The binder covers a mixed surface on Ribonuclease P protein component 1, a subunit of the enzyme that trims precursor tRNAs. That surface has three parts: an exposed strand edge, an adjoining nonpolar patch that takes in the N-terminal helix, and a lysine-rich C-terminal tail.

Target sequence: MITPQNVFRHEFIGLNVEVINSKHEKFIGIKGIIIDETRNTIRVDTGKNEKLIPKSDVVFLFTLPQGEKVSIDGKVITARPEDRIKKKFTKIR

Starting design, an 87-residue minibinder: QEYPEKESIRIIIPKEENVELTIAIDFYLDEDGDKQKVKIKYEVRRGNRVEEKIEELEYDEDEDIDLFELMDRAMEEAEELERKFLQ

A model of the two together, with the target as the first chain:
């Protein structure tokens, strides 16, 4: 059901994810199943514990059910699915 | 090394017979910050054989970029490149 075309409008709960990059070393390598999502965060069940990850600080790697891999800078997917189909940069002053 | 203001999506799609499609999308502002730029690199690879295509899009500063339309366009272009590769 989820595809590369619709990943941005799809809810992430239930997907396998790994954090593959971040300025904050403590997030790198966290992997598991997404169990909750807010506008700015994703909660991941690692099998041992739960981790709350700020979207804008990390790069996520999703593995889709059909074998596709999608690496997404978390800044692209801030907001919930219904609000994130449109992207616009904000200038930093 | 600088950290340019850039956001990225990378899509890797394995195909049959060791063919692999890759789509790399970079979002950034132009040097003056007046335009939103999207660079899309498409790649079809099997072993040492590689075919690539680069596409660049430009959006006005206040324009919303429709991610669904962009991804749909990118997937269609990658499949077209794959069809040409397999001919």

The binder's first strand pairs with target K69, S71 and D73 through backbone hydrogen bonds. Its helix sets L67 and M71 against target F8, while its second strand and several loops meet the target's tail from K86 to K91.

All structures and outcomes here are computed rather than measured, with each effect judged by comparing how the predicted interfaces score. Each variant is made from the baseline, the best binder design up to that point, and is compared with it.

## Variant 1: position 27

The edit F27->M increases predicted affinity. Binder F27, on the second strand, lies against target K87 and F89. Methionine keeps the F89 contact and exchanges K87 for target V76, suggesting that a flexible nonpolar chain fits this space better than a rigid ring. Binder E7 also reaches V76, and binder D64 gains a salt bridge to target K88. This variant becomes the baseline.

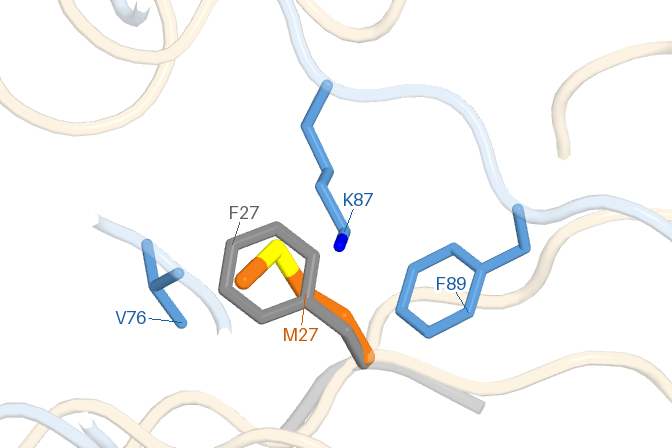
F27->M beside target V76, K87 and F89, with the old side chain in gray, the new one in orange and target residues in blue. Each close-up shows one of several predicted models, with close polar atoms joined by dashes; the text goes by what most predictions agree on, which may be fewer bonds.

## Variant 2: position 28

With Y28->M, the design scores level with the baseline, and the edit is not kept. Both side chains only graze target F89. Neighbours along a strand point in opposite directions, which may explain why position 28 matters less than 27.

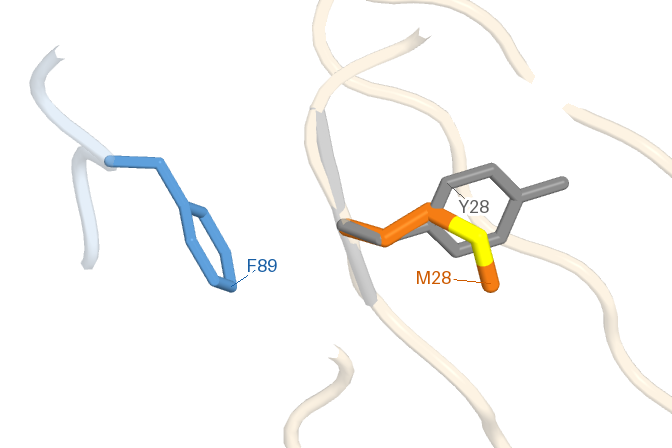
Y28->M near target F89.

## Variant 3: positions 11, 32 and 68

Combining I11->V, D32->N and F68->D gives a better predicted binder. In the binder's helix, F68 rests on target Q5, N6, R9 and I85. Aspartate keeps only the latter two contacts but forms a salt bridge with R9, so a matching charge may be worth more here than broad coverage.

Binder V11 meets target P4 and V70 as isoleucine does, and loop residue N32 turns a glancing contact with target K91 into a hydrogen bond from the binder's backbone. No edit can be credited alone, and all three are carried forward.

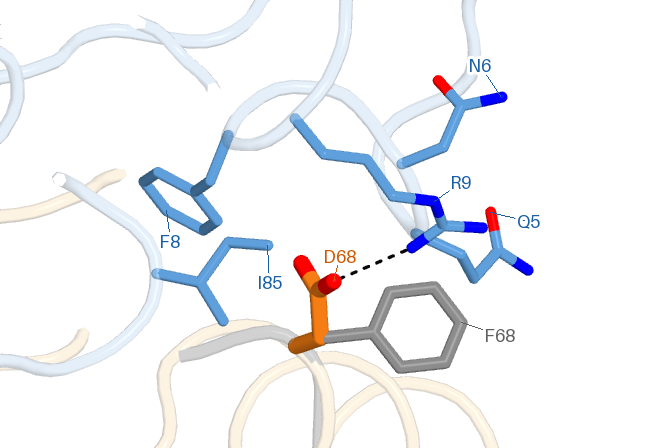
F68->D among target Q5, N6, F8, R9 and I85.

## Variant 4: positions 14, 32 and 61

Predicted binding is weaker after P14->V, N32->M and E61->Y. At the end of the binder's first strand, valine loses proline's contact with target G67. Methionine gives up the loop's hydrogen bond to target K91, and tyrosine, like glutamate, merely brushes the target's tail. Contacts lost without replacement are the likely cause, and the baseline stands.

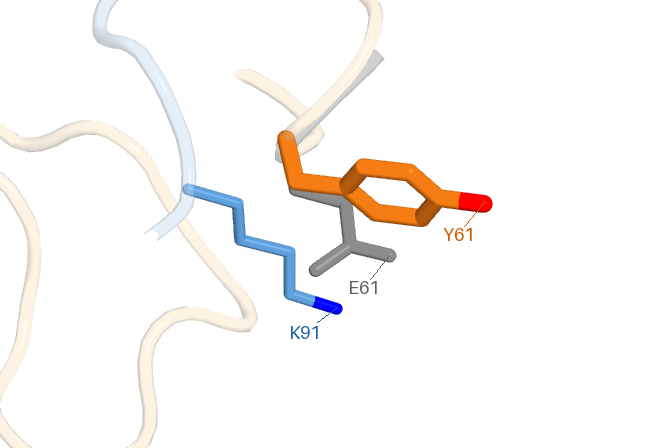
E61->Y near target K91.

## Variant 5: positions 1, 7, 33 and 71

The variant carrying Q1->N, E7->V, G33->E and M71->Y scores far below the baseline and is dropped. Valine cannot maintain the salt bridge from binder E7 to target K87. In the helix, tyrosine adds contacts and a hydrogen bond to the backbone of target P4, but binder V11 loses touch with P4, perhaps displaced by the ring.

Binder M27 also leaves target V76, and binder D64 loses its salt bridge to target K88. Positions 1 and 33 change only marginal contacts, making the edits at 7 and 71 the likelier causes.

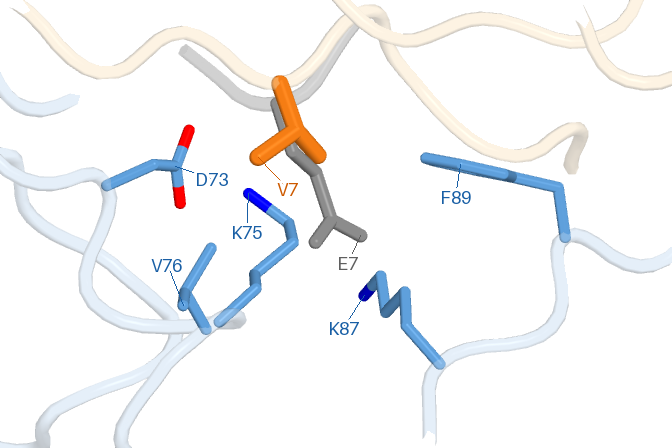
E7->V with target D73, K75, V76, K87 and F89.

## Variant 6: phenylalanine at 67

L67->F decreases predicted affinity. Binder L67 sits among target F8, I85 and K87, with a backbone hydrogen bond to I85. Phenylalanine retains all this and reaches target V76 and R84 as well. Farther along the binder's helix, however, M71 and M75 both lose target P4, and on the first strand E7 loses target D73. The larger ring seems to gain local contact by shifting the helix. Leucine stays.

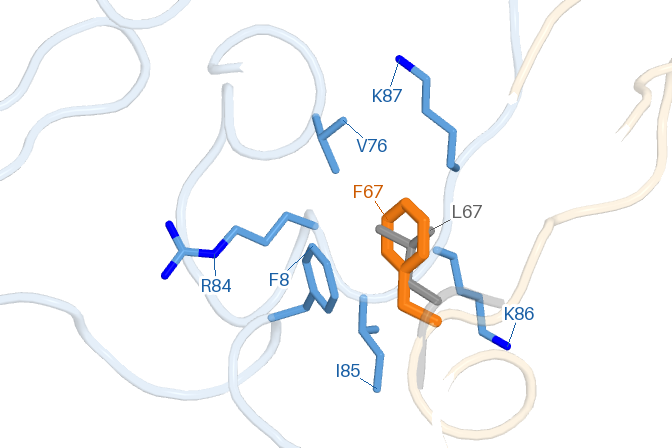
L67->F among target F8, V76, R84, I85, K86 and K87.

## Variant 7: positions 12, 24, 48 and 61

With I12->F, A24->F, N48->S and E61->L, the design is expected to be a stronger binder. Binder F12 preserves the backbone pairing with target K69 and also lies against that lysine, whose long aliphatic stem is a good partner for a ring.

Binder positions 24 and 48 have no lasting target contact, and binder L61 only skims target K88. Elsewhere, binder Q36 gains packing against target F89. The ring at 12 is a plausible contributor, though its effect is not isolated. All four edits enter the baseline.

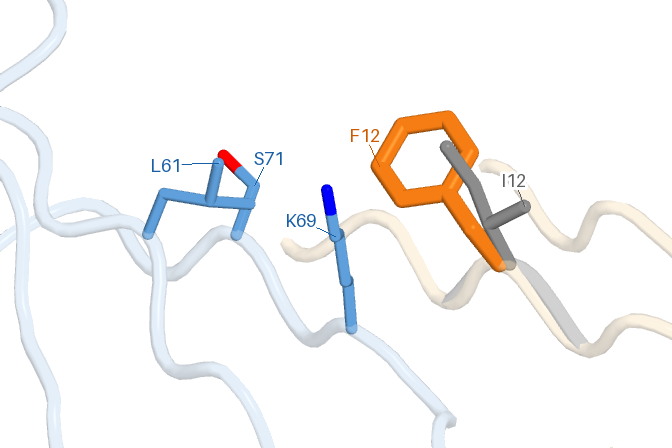
I12->F beside target L61, K69 and S71.

## Variant 8: tryptophan at 67

L67->W makes a much poorer predicted binder. Tryptophan adds contacts with target V76 and K86 and a hydrogen bond to the backbone of target R84. Meanwhile, binder M27, D66 and M71 lose their packing against target V76, K86 and P4, respectively. As with phenylalanine, the extra bulk appears to crowd out other binder residues, and the edit is discarded.

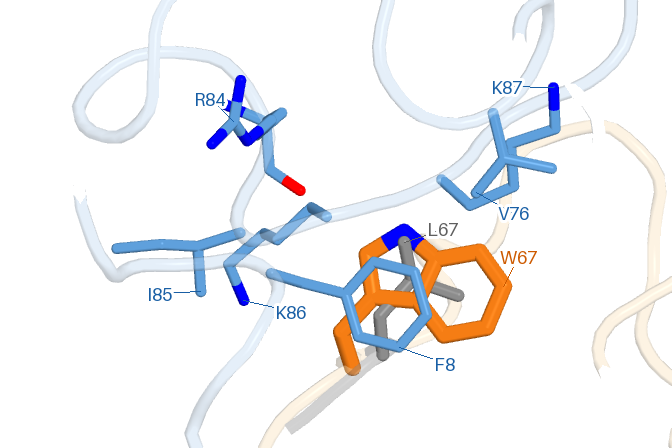
L67->W among target F8, V76, R84, I85, K86 and K87.

## Variant 9: positions 8, 10, 61 and 67

Predicted affinity decreases sharply with S8->N, R10->K, L61->R and L67->H. Both strand edits preserve backbone pairing, though lysine lacks arginine's packing against target S71. Binder position 61 stays peripheral.

Histidine keeps leucine's partners and adds hydrogen bonds to the target backbone at R84 and I85, but placing a polar ring against target F8 probably carries a cost. The salt bridge from binder E7 to target K87 also disappears, as does the packing of binder M27 and Q36 against target F89. None of the edits is kept.

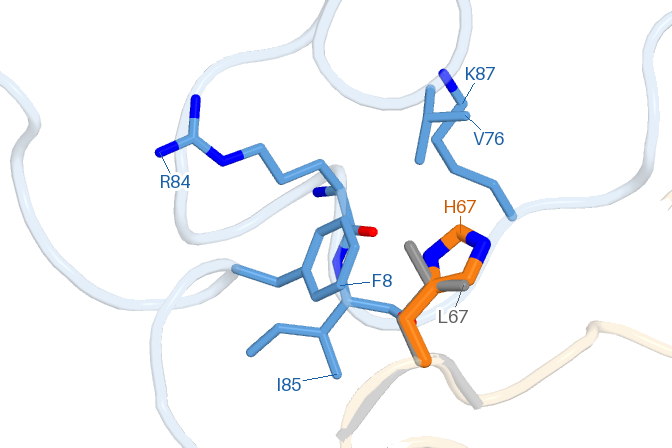
L67->H among target F8, V76, R84, I85 and K87.

## Variant 10: positions 11, 12, 32 and 65

Together, V11->Y, F12->H, N32->D and I65->Y make predicted binding far weaker. Binder Y11 hydrogen-bonds to the backbone of target P4, but may be too large for the space beside target P4 and V70. Histidine at 12 loses the packing against target K69.

The two loop edits retain their own contacts, although binder D64 loses its salt bridge to target K88 and binder D66 its packing against target K86. The blame cannot be divided among the edits, and the baseline is unchanged.

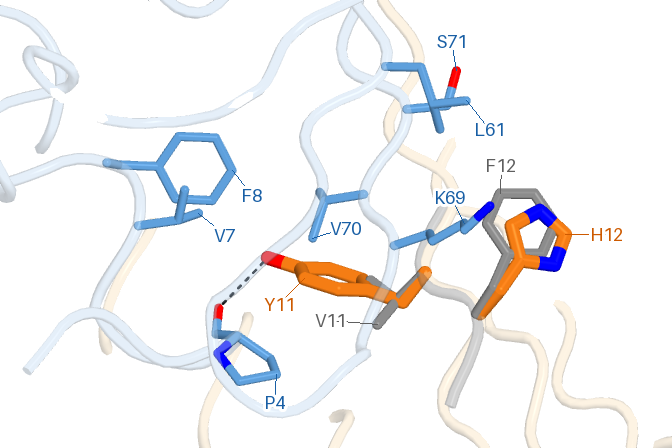
V11->Y and F12->H with target residues including P4, F8, K69 and V70.

## Variant 11: positions 1, 5, 8 and 66

Q1->H, E5->N, S8->T and D66->K leave predicted affinity about where it is, and are not adopted. Binder positions 1 and 5 make little or no target contact, and threonine maintains the backbone bond to target D73. Lysine at 66 removes a salt bridge to target K86 at no evident cost. That pair may contribute little, as is common for exposed charges, or the other edits may compensate.

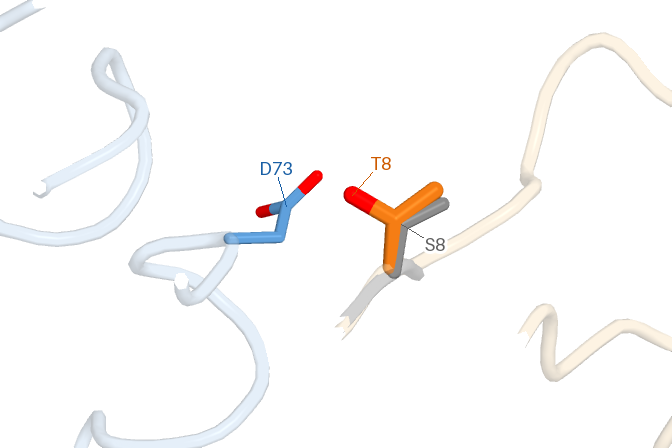
S8->T opposite target D73.

## Variant 12: position 66

D66->F scores on a par with the baseline, so aspartate remains. Phenylalanine still leans on target K86 but cannot form the salt bridge, and binder D68 loses contact with target I85. Together with variant 11, this suggests that the binder does not depend on a negative charge at this loop position.

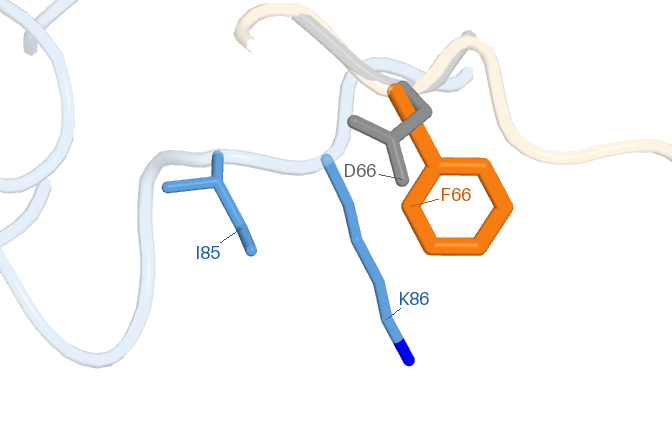
D66->F beside target I85 and K86.

## Variant 13: positions 11, 29, 61 and 64

A design with V11->Q, L29->R, L61->Q and D64->E is expected to be a much weaker binder. Binder Q11 and R29 gain hydrogen bonds to the target backbone at P4 and F89, respectively. Both, however, put polar groups where nonpolar side chains meet nonpolar partners, and the new bonds may not repay the cost of shedding water.

Binder E64 lacks the salt bridge to target K88, binder M71 loses target P4, and position 61 remains marginal. New contacts between the binder's N-terminus and the target's tail do not offset these changes, and the variant is set aside.

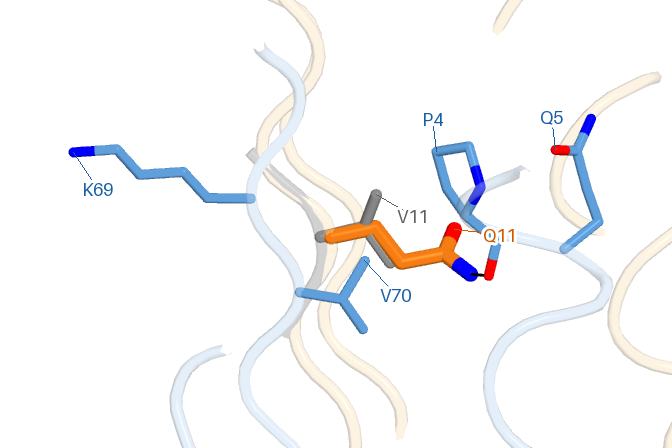
V11->Q with target P4, Q5, K69 and V70.

## Variant 14: position 5

Predicted binding is essentially unchanged by E5->N alone. Glutamate in this binder loop has no stable target contact, and asparagine only brushes target F89, consistent with a position at the margin of the interface. The baseline keeps E5.

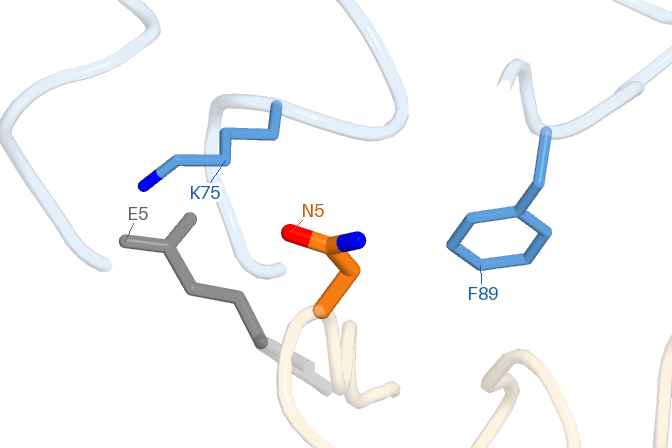
E5->N near target K75 and F89.

## Variant 15: positions 8, 12, 61 and 68

The combination of S8->T, F12->I, L61->P and D68->V scores below the baseline and is not retained. Valine still touches target R9 and I85 but forfeits the salt bridge to R9, while isoleucine keeps only the backbone bond to target K69. Binder T8 preserves strand pairing, binder P61 hardly meets the target, and binder Q36 loses packing against target F89. The losses at 12 and 68 undo contacts gained in variants 7 and 3, which supports their value without proving it.

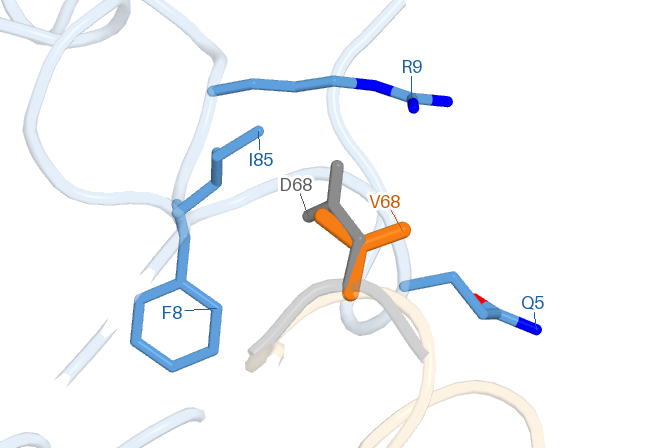
D68->V with target Q5, F8, R9 and I85.

## Variant 16: positions 36, 64, 67 and 68

Q36->F, D64->E, L67->S and D68->N yield a far poorer predicted binder. Serine touches only target F8, losing target I85 and K87 along with the backbone bond to I85. It is probably too small and polar for this site, and neighbouring binder residues I65 and D66 lose contacts too.

Asparagine trades the salt bridge with target R9 for a hydrogen bond to its backbone, and phenylalanine cannot make glutamine's hydrogen bond to the backbone of target F89. Binder E64 does keep the salt bridge to target K88 here. The edits are rejected.

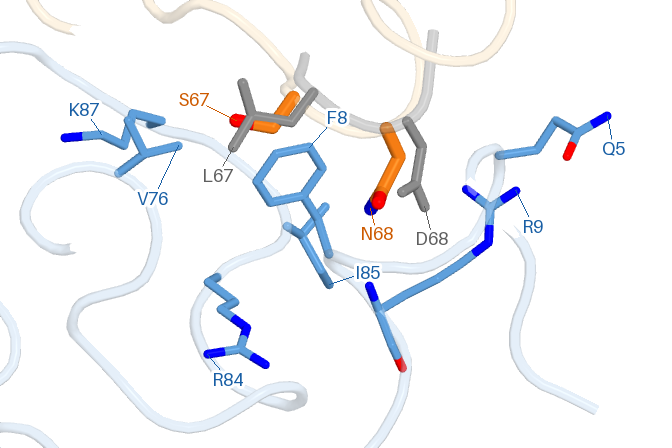
L67->S and D68->N with target residues including F8, R9, I85 and K87.

## The resulting design

The best design is variant 7, which scores far above the start. It carries I11->V, I12->F, A24->F, F27->M, D32->N, N48->S, E61->L and F68->D.

Final sequence: QEYPEKESIRVFIPKEENVELTIFIDMYLDENGDKQKVKIKYEVRRGSRVEEKIEELEYDLDEDIDLDELMDRAMEEAEELERKFLQ

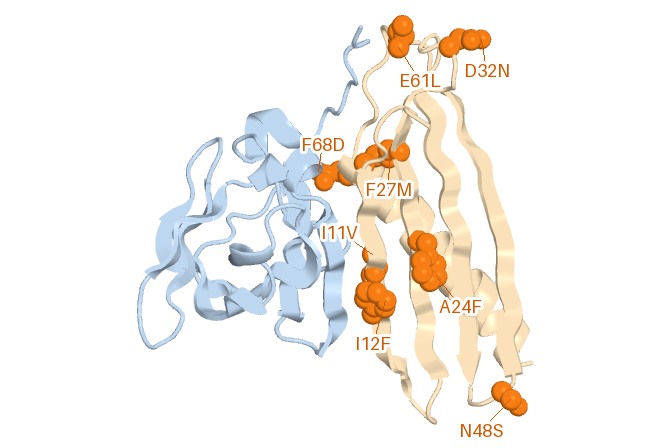
The whole final complex, with the target in pale blue, the binder in pale orange and side chains that differ from the start as orange spheres.

## What the predictions favor

The predictions favor a binder that pairs with the target's strand edge through the backbone of positions 8, 10 and 12, and covers the nonpolar surface with moderately sized side chains. Single edits give the firmest evidence: leucine is preferred to larger rings at binder position 67, against target F8 and I85, and methionine to phenylalanine at 27, against target V76 and F89.

Grouped edits point more tentatively to a small nonpolar residue at binder position 11, phenylalanine at 12 beside target K69, methionine at 71 and aspartate at 68 facing target R9. They also favor holding the target's tail through the salt bridge of binder E7 and the hydrogen bonds of binder N32 and Q36. Binder positions 5, 28 and 66 tolerate the substitutions tried.

The predictions disfavor extra bulk at binder position 67, and probably at 11 and 71, as well as polar side chains at 11, 29 and 67. On this surface, a side chain that gains contacts or hydrogen bonds of its own can still lower predicted affinity when other binder residues lose theirs.